Scientist: The target is the DUF3887 domain-containing protein from Dysgonomonas.

Target sequence: MKNLLVVFLCLFFVGCQFNQTTTRSIDSAPGNEVEIGRKALRFAESDQIDSLLTLFDKSANVSEKAIKPFIKIWKPTFNQYIFPDKSNIRVSKTVSKSIGGTQEFIAVIYPYTDGTNSPTKDFVITFLNEKIVKMELQETRAIKIF

Starting minibinder: SLADAGRSFYRMLPAVIEDPELREQIYEVMRRADLGDYRSLMRAIRQVRRLIEASDDPSARPVAEAFEEYGAEGMLKFYAPGQ

Predicted starting complex, target first:
């Protein structure tokens, strides 16, 4: 009975471990995230991988070897990319609260346009403390599948 | 996490592939995969590679070339560098 009680209590502690996240749109980035993301897109477009990697948070643990295939795959999109007007750039904030503390992630959404009014894909750059933790290119409708 | 990396990878493919039929085939492979299981994810990525390499769509060529150069596992590492 004691051993079963101890196992049961351990399961409770594991079950009490949680991560609370909330995401909301905000009118503007709190820091220089929009301009840092602009630089990141320019470095990626121009194959300046070393410069690009300096913008990444060290905890992201991204290497040149890991990012190169995606720069190659994104190249046709970059060749036609027109950097969006500032009024079309969107920002969201995600607050993640856990036992280890609170983190605030900023995502900046740079819509791709090929001269149309309805972008079908976005570059999304996610920041922690003004350092990049993730860069994505994603089709807007693909999000609904997941 | 591995699941997040898999989602990021699969959301990117429709953004670069123009052929609607190829996009649908990729969606079906991704939908069936257990993205939290490494073996299932790698099986799905290898299936996607075969679809892309078989395609005549010019938009698939940069993806096929990346797969040839880096392999299926290499293509995941940007989103999951600790793997």
């Amino acid at each position: 009975m004691k051993n079963l009680l101890v196992v049961f209590l351990c399961l409770f502690f594991v079950g009490c471990q949680f991560n609370q996240t909330t995401t909301r749109s905000i009118d503007s980035a709190p820091g220089n995230e929009v301009e840092i993301g602009r630089k990141a897109l320019r470095f990626a477009e121009s194959d300046q991988i070393d410069s690009l990697l300096t913008l990444f948070d060290k905890s992201a643990n991204v290497s040149e070897k890991a990012i190169k295939p995606f720069i190659k795959i994104w190249k046709p999109t970059f060749n036609q990319y027109i950097f969006p007007d500032k009024s079309n750039i969107r920002v969201s904030k995600t607050v993640s609260k856990s036992i280890g503390g609170t983190q605030e992630f900023i995502a900046v959404i740079y819509p791709y346009t090929d001269g149309t009014n309805s972008p079908t894909k976005d570059f999304v750059i996610t920041f922690l403390n003004e350092k990049i933790v993730k860069m994505e290119l994603q089709e807007t409708r693909a999000i609904k599948i997941f | 996490s591995l699941a997040d990396a898999g989602r990021s990878f699969y959301r990117m493919l429709p953004a670069v592939i123009e052929d609607p039929e190829l996009r649908e085939q990729i969606y079906e492979v991704m939908r069936r995969a257990d993205l939290g299981d490494y073996r299932s994810l790698m099986r799905a990525i290898r299936q996607v590679r075969r679809l892309i390499e078989a395609s005549d769509d010019p938009s698939a060529r940069p993806v096929a070339e990346a797969f040839e150069e880096y392999g299926a596992e290499g293509m995941l590492k940007f989103y999951a560098p600790g793997q």

Colleague: All structures and outcomes here are predictions from a structural model, likely but not verified by measurement.

Scientist: In the first round, does changing the binder's Ala66 to Phe help or hurt?

Colleague: It hurts predicted binding badly. Ala66, in binder helix 4, rests against the target's Ile73. With Phe there, the binder cannot be placed on the target with confidence, so its new contacts are unknown. The ring may need more room than this spot offers.

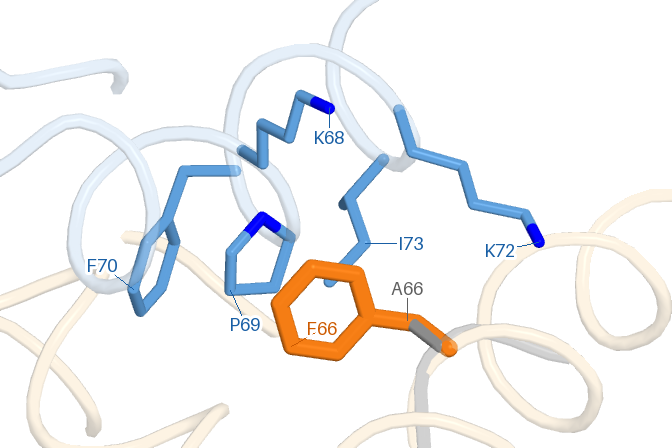
Ala66 to Phe, overlaid on the earlier pose, with the old side chain gray, the new one orange, and target residues including Pro69, Phe70 and Ile73 blue. These views use one predicted model apiece and draw its polar contacts as dashes; some don't hold up in repeat predictions, and the text doesn't count them.

Scientist: What does Met75 to Ala, in binder helix 5, do to binding?

Colleague: It is predicted to weaken it greatly. Met75 only grazes the target's Pro69, Phe70 and Ile73, yet without it no reliable binding arrangement emerges. Such light contacts hardly explain the loss; perhaps the long hydrophobic side chain also supports the binder's own fold.

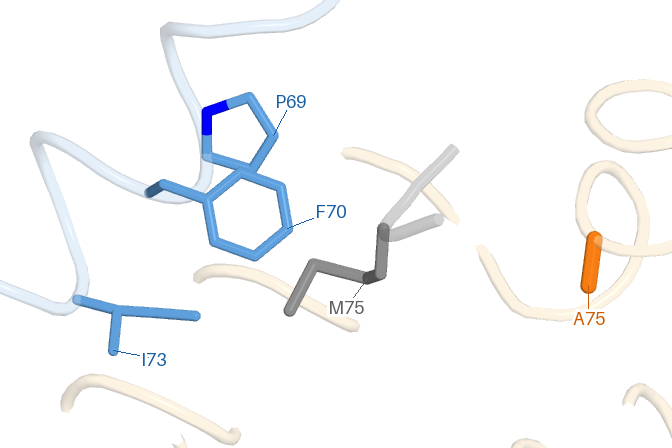
Met75 to Ala, overlaid on the earlier pose, beside target Pro69, Phe70 and Ile73.

Scientist: What is your verdict on Val16 to Ile, in binder helix 1: a help, a hindrance or neither?

Colleague: A hindrance, by prediction. Ile keeps valine's contact with target Ile73 and also reaches Leu137. Despite some gains elsewhere, helix 1 loses a backbone hydrogen bond to target Glu139 and packing against Lys121. The extra carbon may nudge the helix out of position.

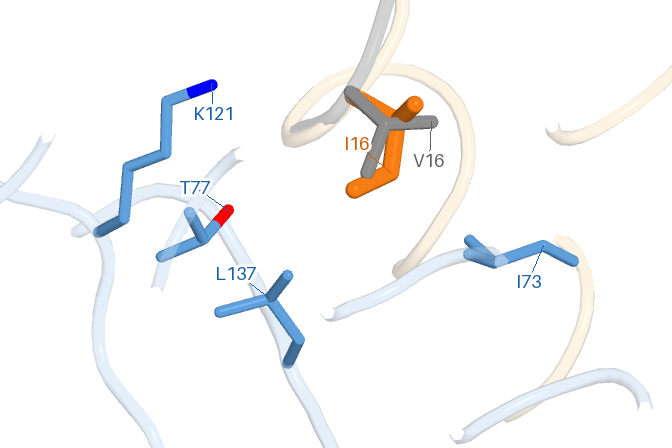
Val16 to Ile, with target Ile73, Thr77, Lys121 and Leu137.

Scientist: Before I pencil in Gly74 to Ala, in binder helix 5, does it hurt binding?

Colleague: No, it is predicted to help, and this becomes the current lead. Gly74 has no steady target contact, while Ala brushes the target's Pro69 and Phe70. Binder Arg11 and Arg23 gain salt bridges to target Glu136 and Glu139, respectively. Alanine favors a helix more than glycine does, so it may steady this segment. The helix 1 contacts lost in the previous round vanish here too, so their loss alone cannot explain that setback.

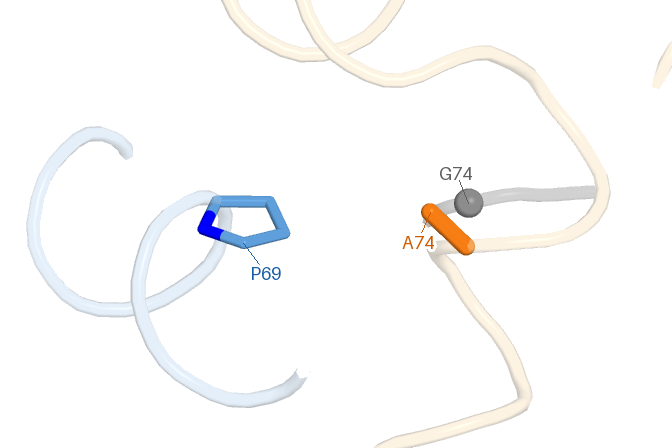
Gly74 to Ala, beside target Pro69.

Scientist: With Pro14 to Met in helix 1, does the binder hold on less or more avidly than the current lead?

Colleague: More avidly, in the model, so Met14 joins Ala74 in the current lead. Pro14 scarcely reaches target Lys121 and Glu139, whereas Met settles against Ile143 in the target's tail. Binder Tyr10 gains a hydrogen bond to the backbone of target Lys144, and binder Arg31 and Leu35 meet target Phe146. A flexible hydrophobic side chain may help secure the tail, and removing proline may also relax the helix.

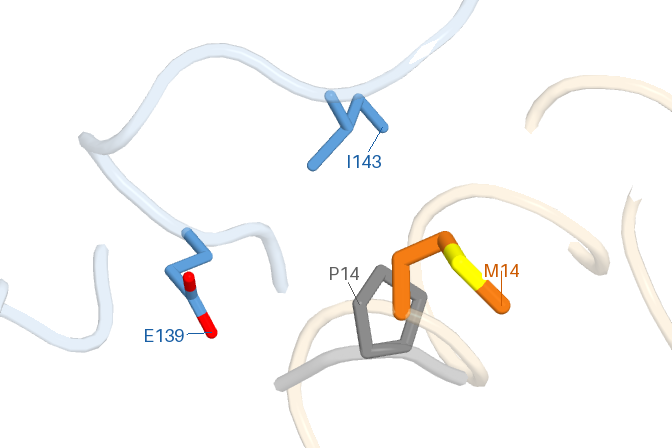
Pro14 to Met, with target Glu139 and Ile143.

Scientist: If this lead carried Ala66 to Phe, would its binding get stronger?

Colleague: No, it is expected to weaken sharply. Ala66 now lies against target Pro69 and Ile73, and Phe adds Phe70. But binder Val16 and Val63 lose their hold on target Ile73, and binder Pro62 leaves target Pro76. The ring seems to prop the surfaces apart, which would fit its earlier result too.

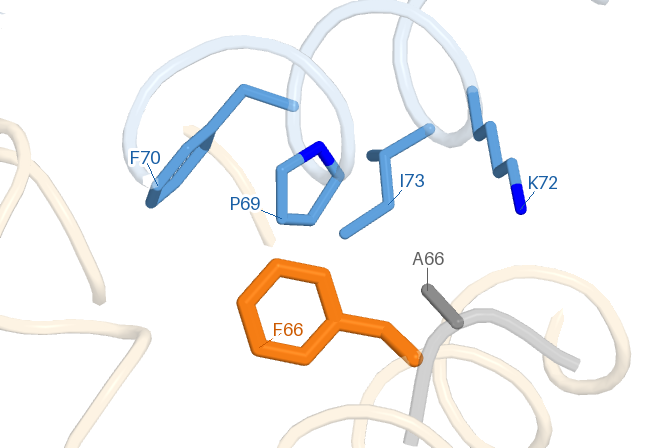
Ala66 to Phe, with target Pro69, Phe70, Lys72 and Ile73.

Scientist: Does Tyr70 to Lys, in binder helix 4, help or hurt?

Colleague: It hurts, according to the prediction. Tyr70 lies against target Lys68 and Pro69. Lys keeps Pro69 and trades Lys68 for Lys65, hydrogen bonding to its backbone. Meanwhile, binder Arg11 loses its salt bridge and binder Met12 loses target Phe70. A broad ring probably suits this lysine-rich stretch better than another positive charge.

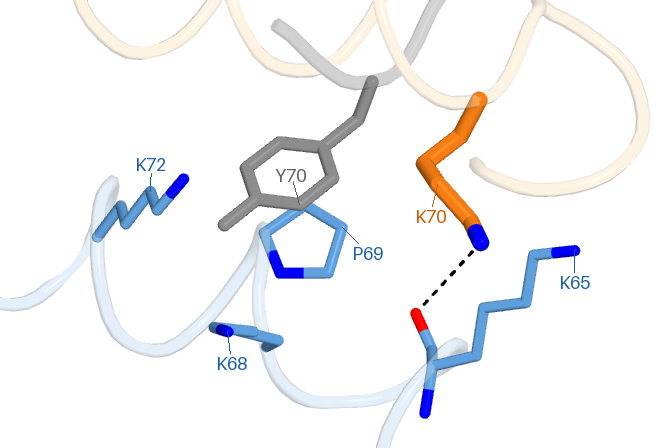
Tyr70 to Lys, with target Lys65, Lys68, Pro69 and Lys72.

Scientist: What does changing the binder's Val16 to Pro do?

Colleague: It severely weakens modelled binding. Valine's packing against target Ile73 dwindles to a faint touch on Ile73 and Lys121, and binder Ser8 loses its hydrogen bond to target Glu136. Proline lacks the backbone amide hydrogen that helices use, so it may distort helix 1 as well as cover Ile73 poorly.

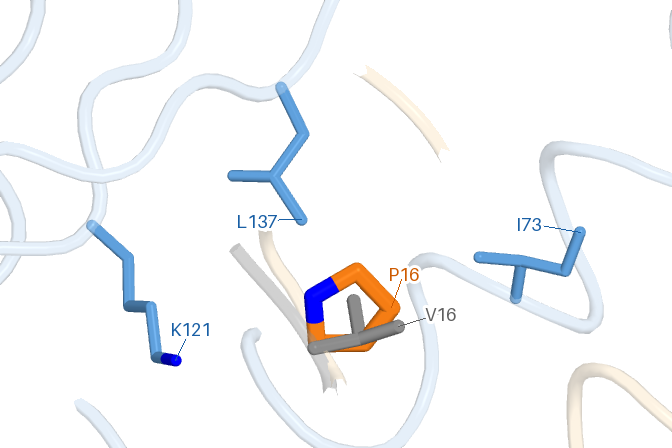
Val16 to Pro, with target Ile73, Lys121 and Leu137.

Scientist: Is Arg31 to Leu, in binder helix 2, a help, a hindrance or neither?

Colleague: Neither, really, in the prediction, so the current lead stands. Leu touches target Phe146 as Arg does. Binder Tyr27 and Leu35 lose contact with that ring at no evident cost, suggesting that the packing around it is forgiving.

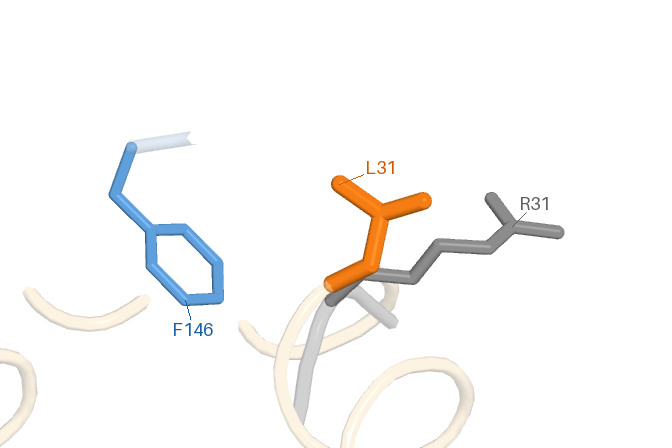
Arg31 to Leu, beside target Phe146.

Scientist: Before I put Phe78 to Trp on the order sheet, does it hurt binding?

Colleague: Yes, predicted binding suffers greatly. Phe78, in binder helix 5, sits in a hydrophobic pocket formed by target Phe56, Val62, Ile67, Phe70, Trp74 and Met135. Trp keeps these contacts and adds a hydrogen bond to the Met135 backbone. However, binder Tyr79 loses its own bond to that backbone, along with its packing against target Lys134 and Glu136. The larger ring apparently fits at its neighbor's expense.

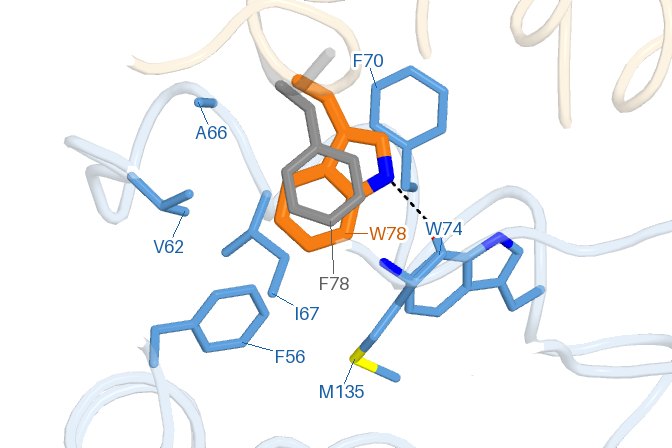
Phe78 to Trp, among target Phe56, Val62, Ile67, Phe70, Trp74 and Met135.

Scientist: Does the Val16 to Met variant bind less or more avidly than the current lead?

Colleague: Far less avidly, the model predicts. Met still contacts target Ile73, and binder Glu18 even gains a salt bridge to target Arg141, so the contacts don't explain the drop. Taken with Ile and Pro, it suggests that this site prefers valine's compact shape.

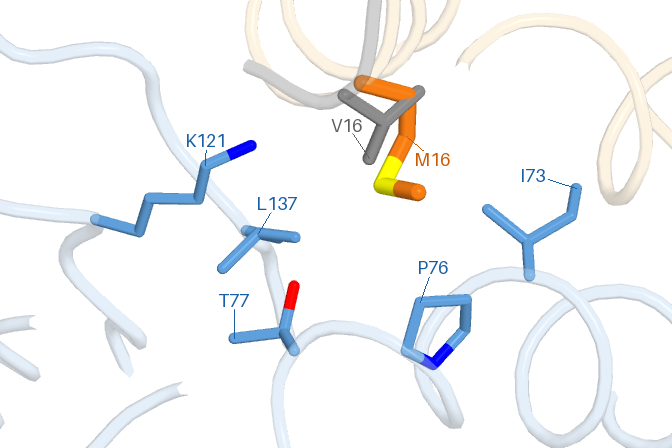
Val16 to Met, with target Ile73, Pro76, Thr77, Lys121 and Leu137.

Scientist: If the binder carried Arg31 to Ala, would binding get stronger?

Colleague: No, it is expected to stay about the same. Even alanine keeps the contact with target Phe146, so arginine's length and charge appear dispensable. The current lead is unchanged.

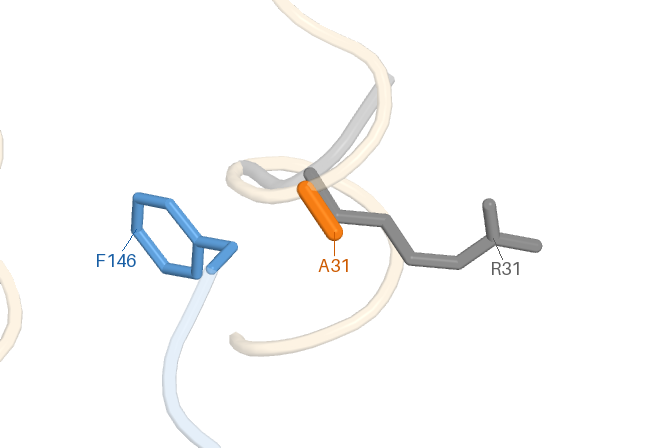
Arg31 to Ala, beside target Phe146.

Scientist: Does Arg23 to Asp, in binder helix 2, help or hurt?

Colleague: Neither, as modelled, and Arg23 stays. The replacement removes a salt bridge to target Glu139, and Asp finds no lasting partner on the target. Perhaps water competes so well for those charges that pairing them adds little.

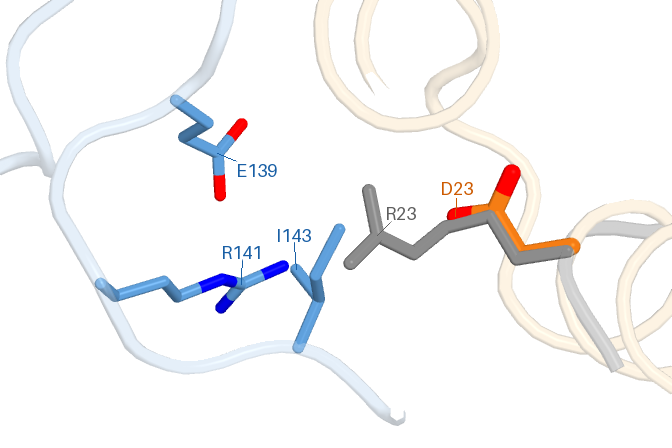
Arg23 to Asp, with target Glu139, Arg141 and Ile143.

Scientist: What does Ala15 to Tyr, in binder helix 1, do to binding?

Colleague: It weakens predicted binding a great deal. Ala15 nestles against target Leu137, Gln138 and Glu139, and its backbone hydrogen bonds to Lys121. Tyr loses Lys121 and Leu137 and reaches Ile143 instead. New hydrogen bonds form to target Arg141, but binder Ser8 and Tyr79 lose theirs to target Glu136 and Met135. The bulk probably shifts the binder against that strand.

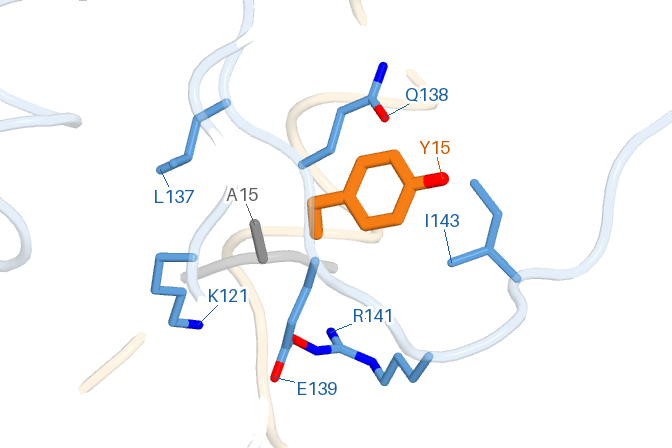
Ala15 to Tyr, with target Lys121, Leu137, Gln138, Glu139, Arg141 and Ile143.

Scientist: And your verdict on Tyr27 to Arg, in binder helix 2?

Colleague: Neither a help nor a hindrance to computed binding, so it isn't carried forward. Tyr27 leans on target Lys144 and Phe146, while Arg merely skims Lys144 and Ile145. Binder Tyr10 loses its hydrogen bond to Lys144, and binder Glu24 its salt bridge there. Those links to the tail seem to contribute little.

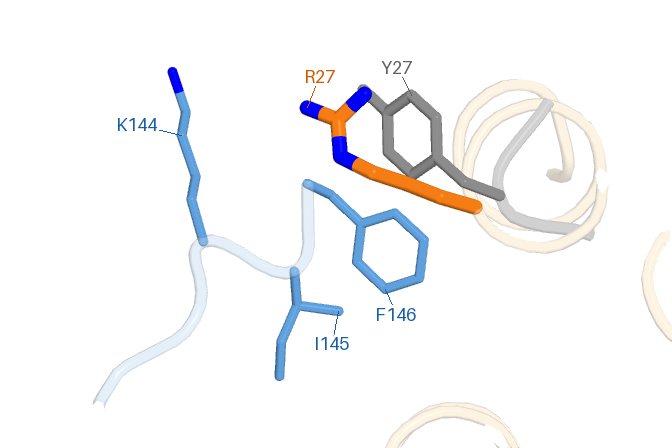
Tyr27 to Arg, with target Lys144, Ile145 and Phe146.

Scientist: Before I note down Arg31 to Ser for the binder, does it hurt?

Colleague: No, it is predicted to be essentially neutral, and the current lead stays. Small, polar serine touches target Phe146 just as Arg, Leu and Ala do, suggesting that this contact asks for no particular chemistry.

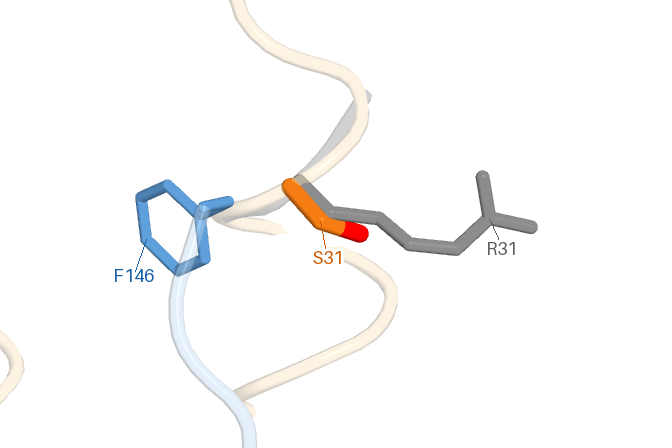
Arg31 to Ser, beside target Phe146.

Scientist: Which design comes out best overall?

Colleague: The one carrying Gly74 to Ala and Pro14 to Met. It is predicted to bind far better than the starting design, with a confidently modelled interface.

Final sequence: SLADAGRSFYRMLMAVIEDPELREQIYEVMRRADLGDYRSLMRAIRQVRRLIEASDDPSARPVAEAFEEYGAEAMLKFYAPGQ

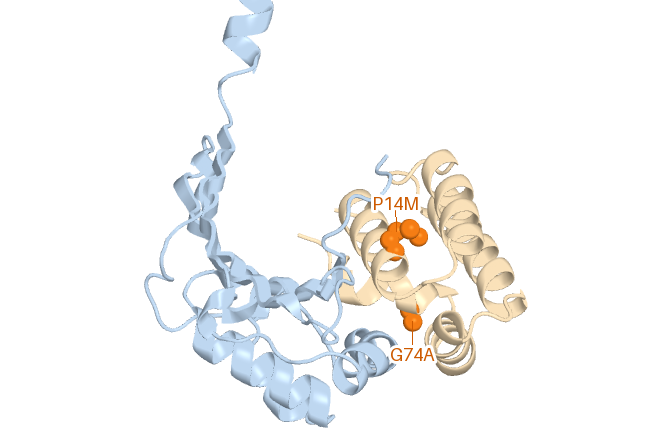
The whole final complex, with the target pale blue, the binder pale orange, and the side chains from Pro14 to Met and Gly74 to Ala as orange spheres.

Scientist: So what does this target want from a binder?

Colleague: The predictions favor a closely fitted hydrophobic core. Binder Phe78 occupies the pocket, with Tyr79 beside it bonding to the target's Met135 backbone. Compact Val16 and small Ala66 meet target Ile73, while small Ala15 lies close to the target's strand. They also favor keeping the binder's aromatic Tyr70 and long Met75, with helix-friendly Ala at 74 and Met at 14 reaching target Ile143.

Binder positions 23, 27 and 31 tolerate the replacements tried, without benefit. The predictions argue against bulky rings at 15 and 66, Trp at 78, Lys at 70, trimming Met75 to Ala, and exchanging Val16 for proline or a larger side chain. An added contact is a poor guide on its own, since a larger residue can gain one while its neighbors lose theirs.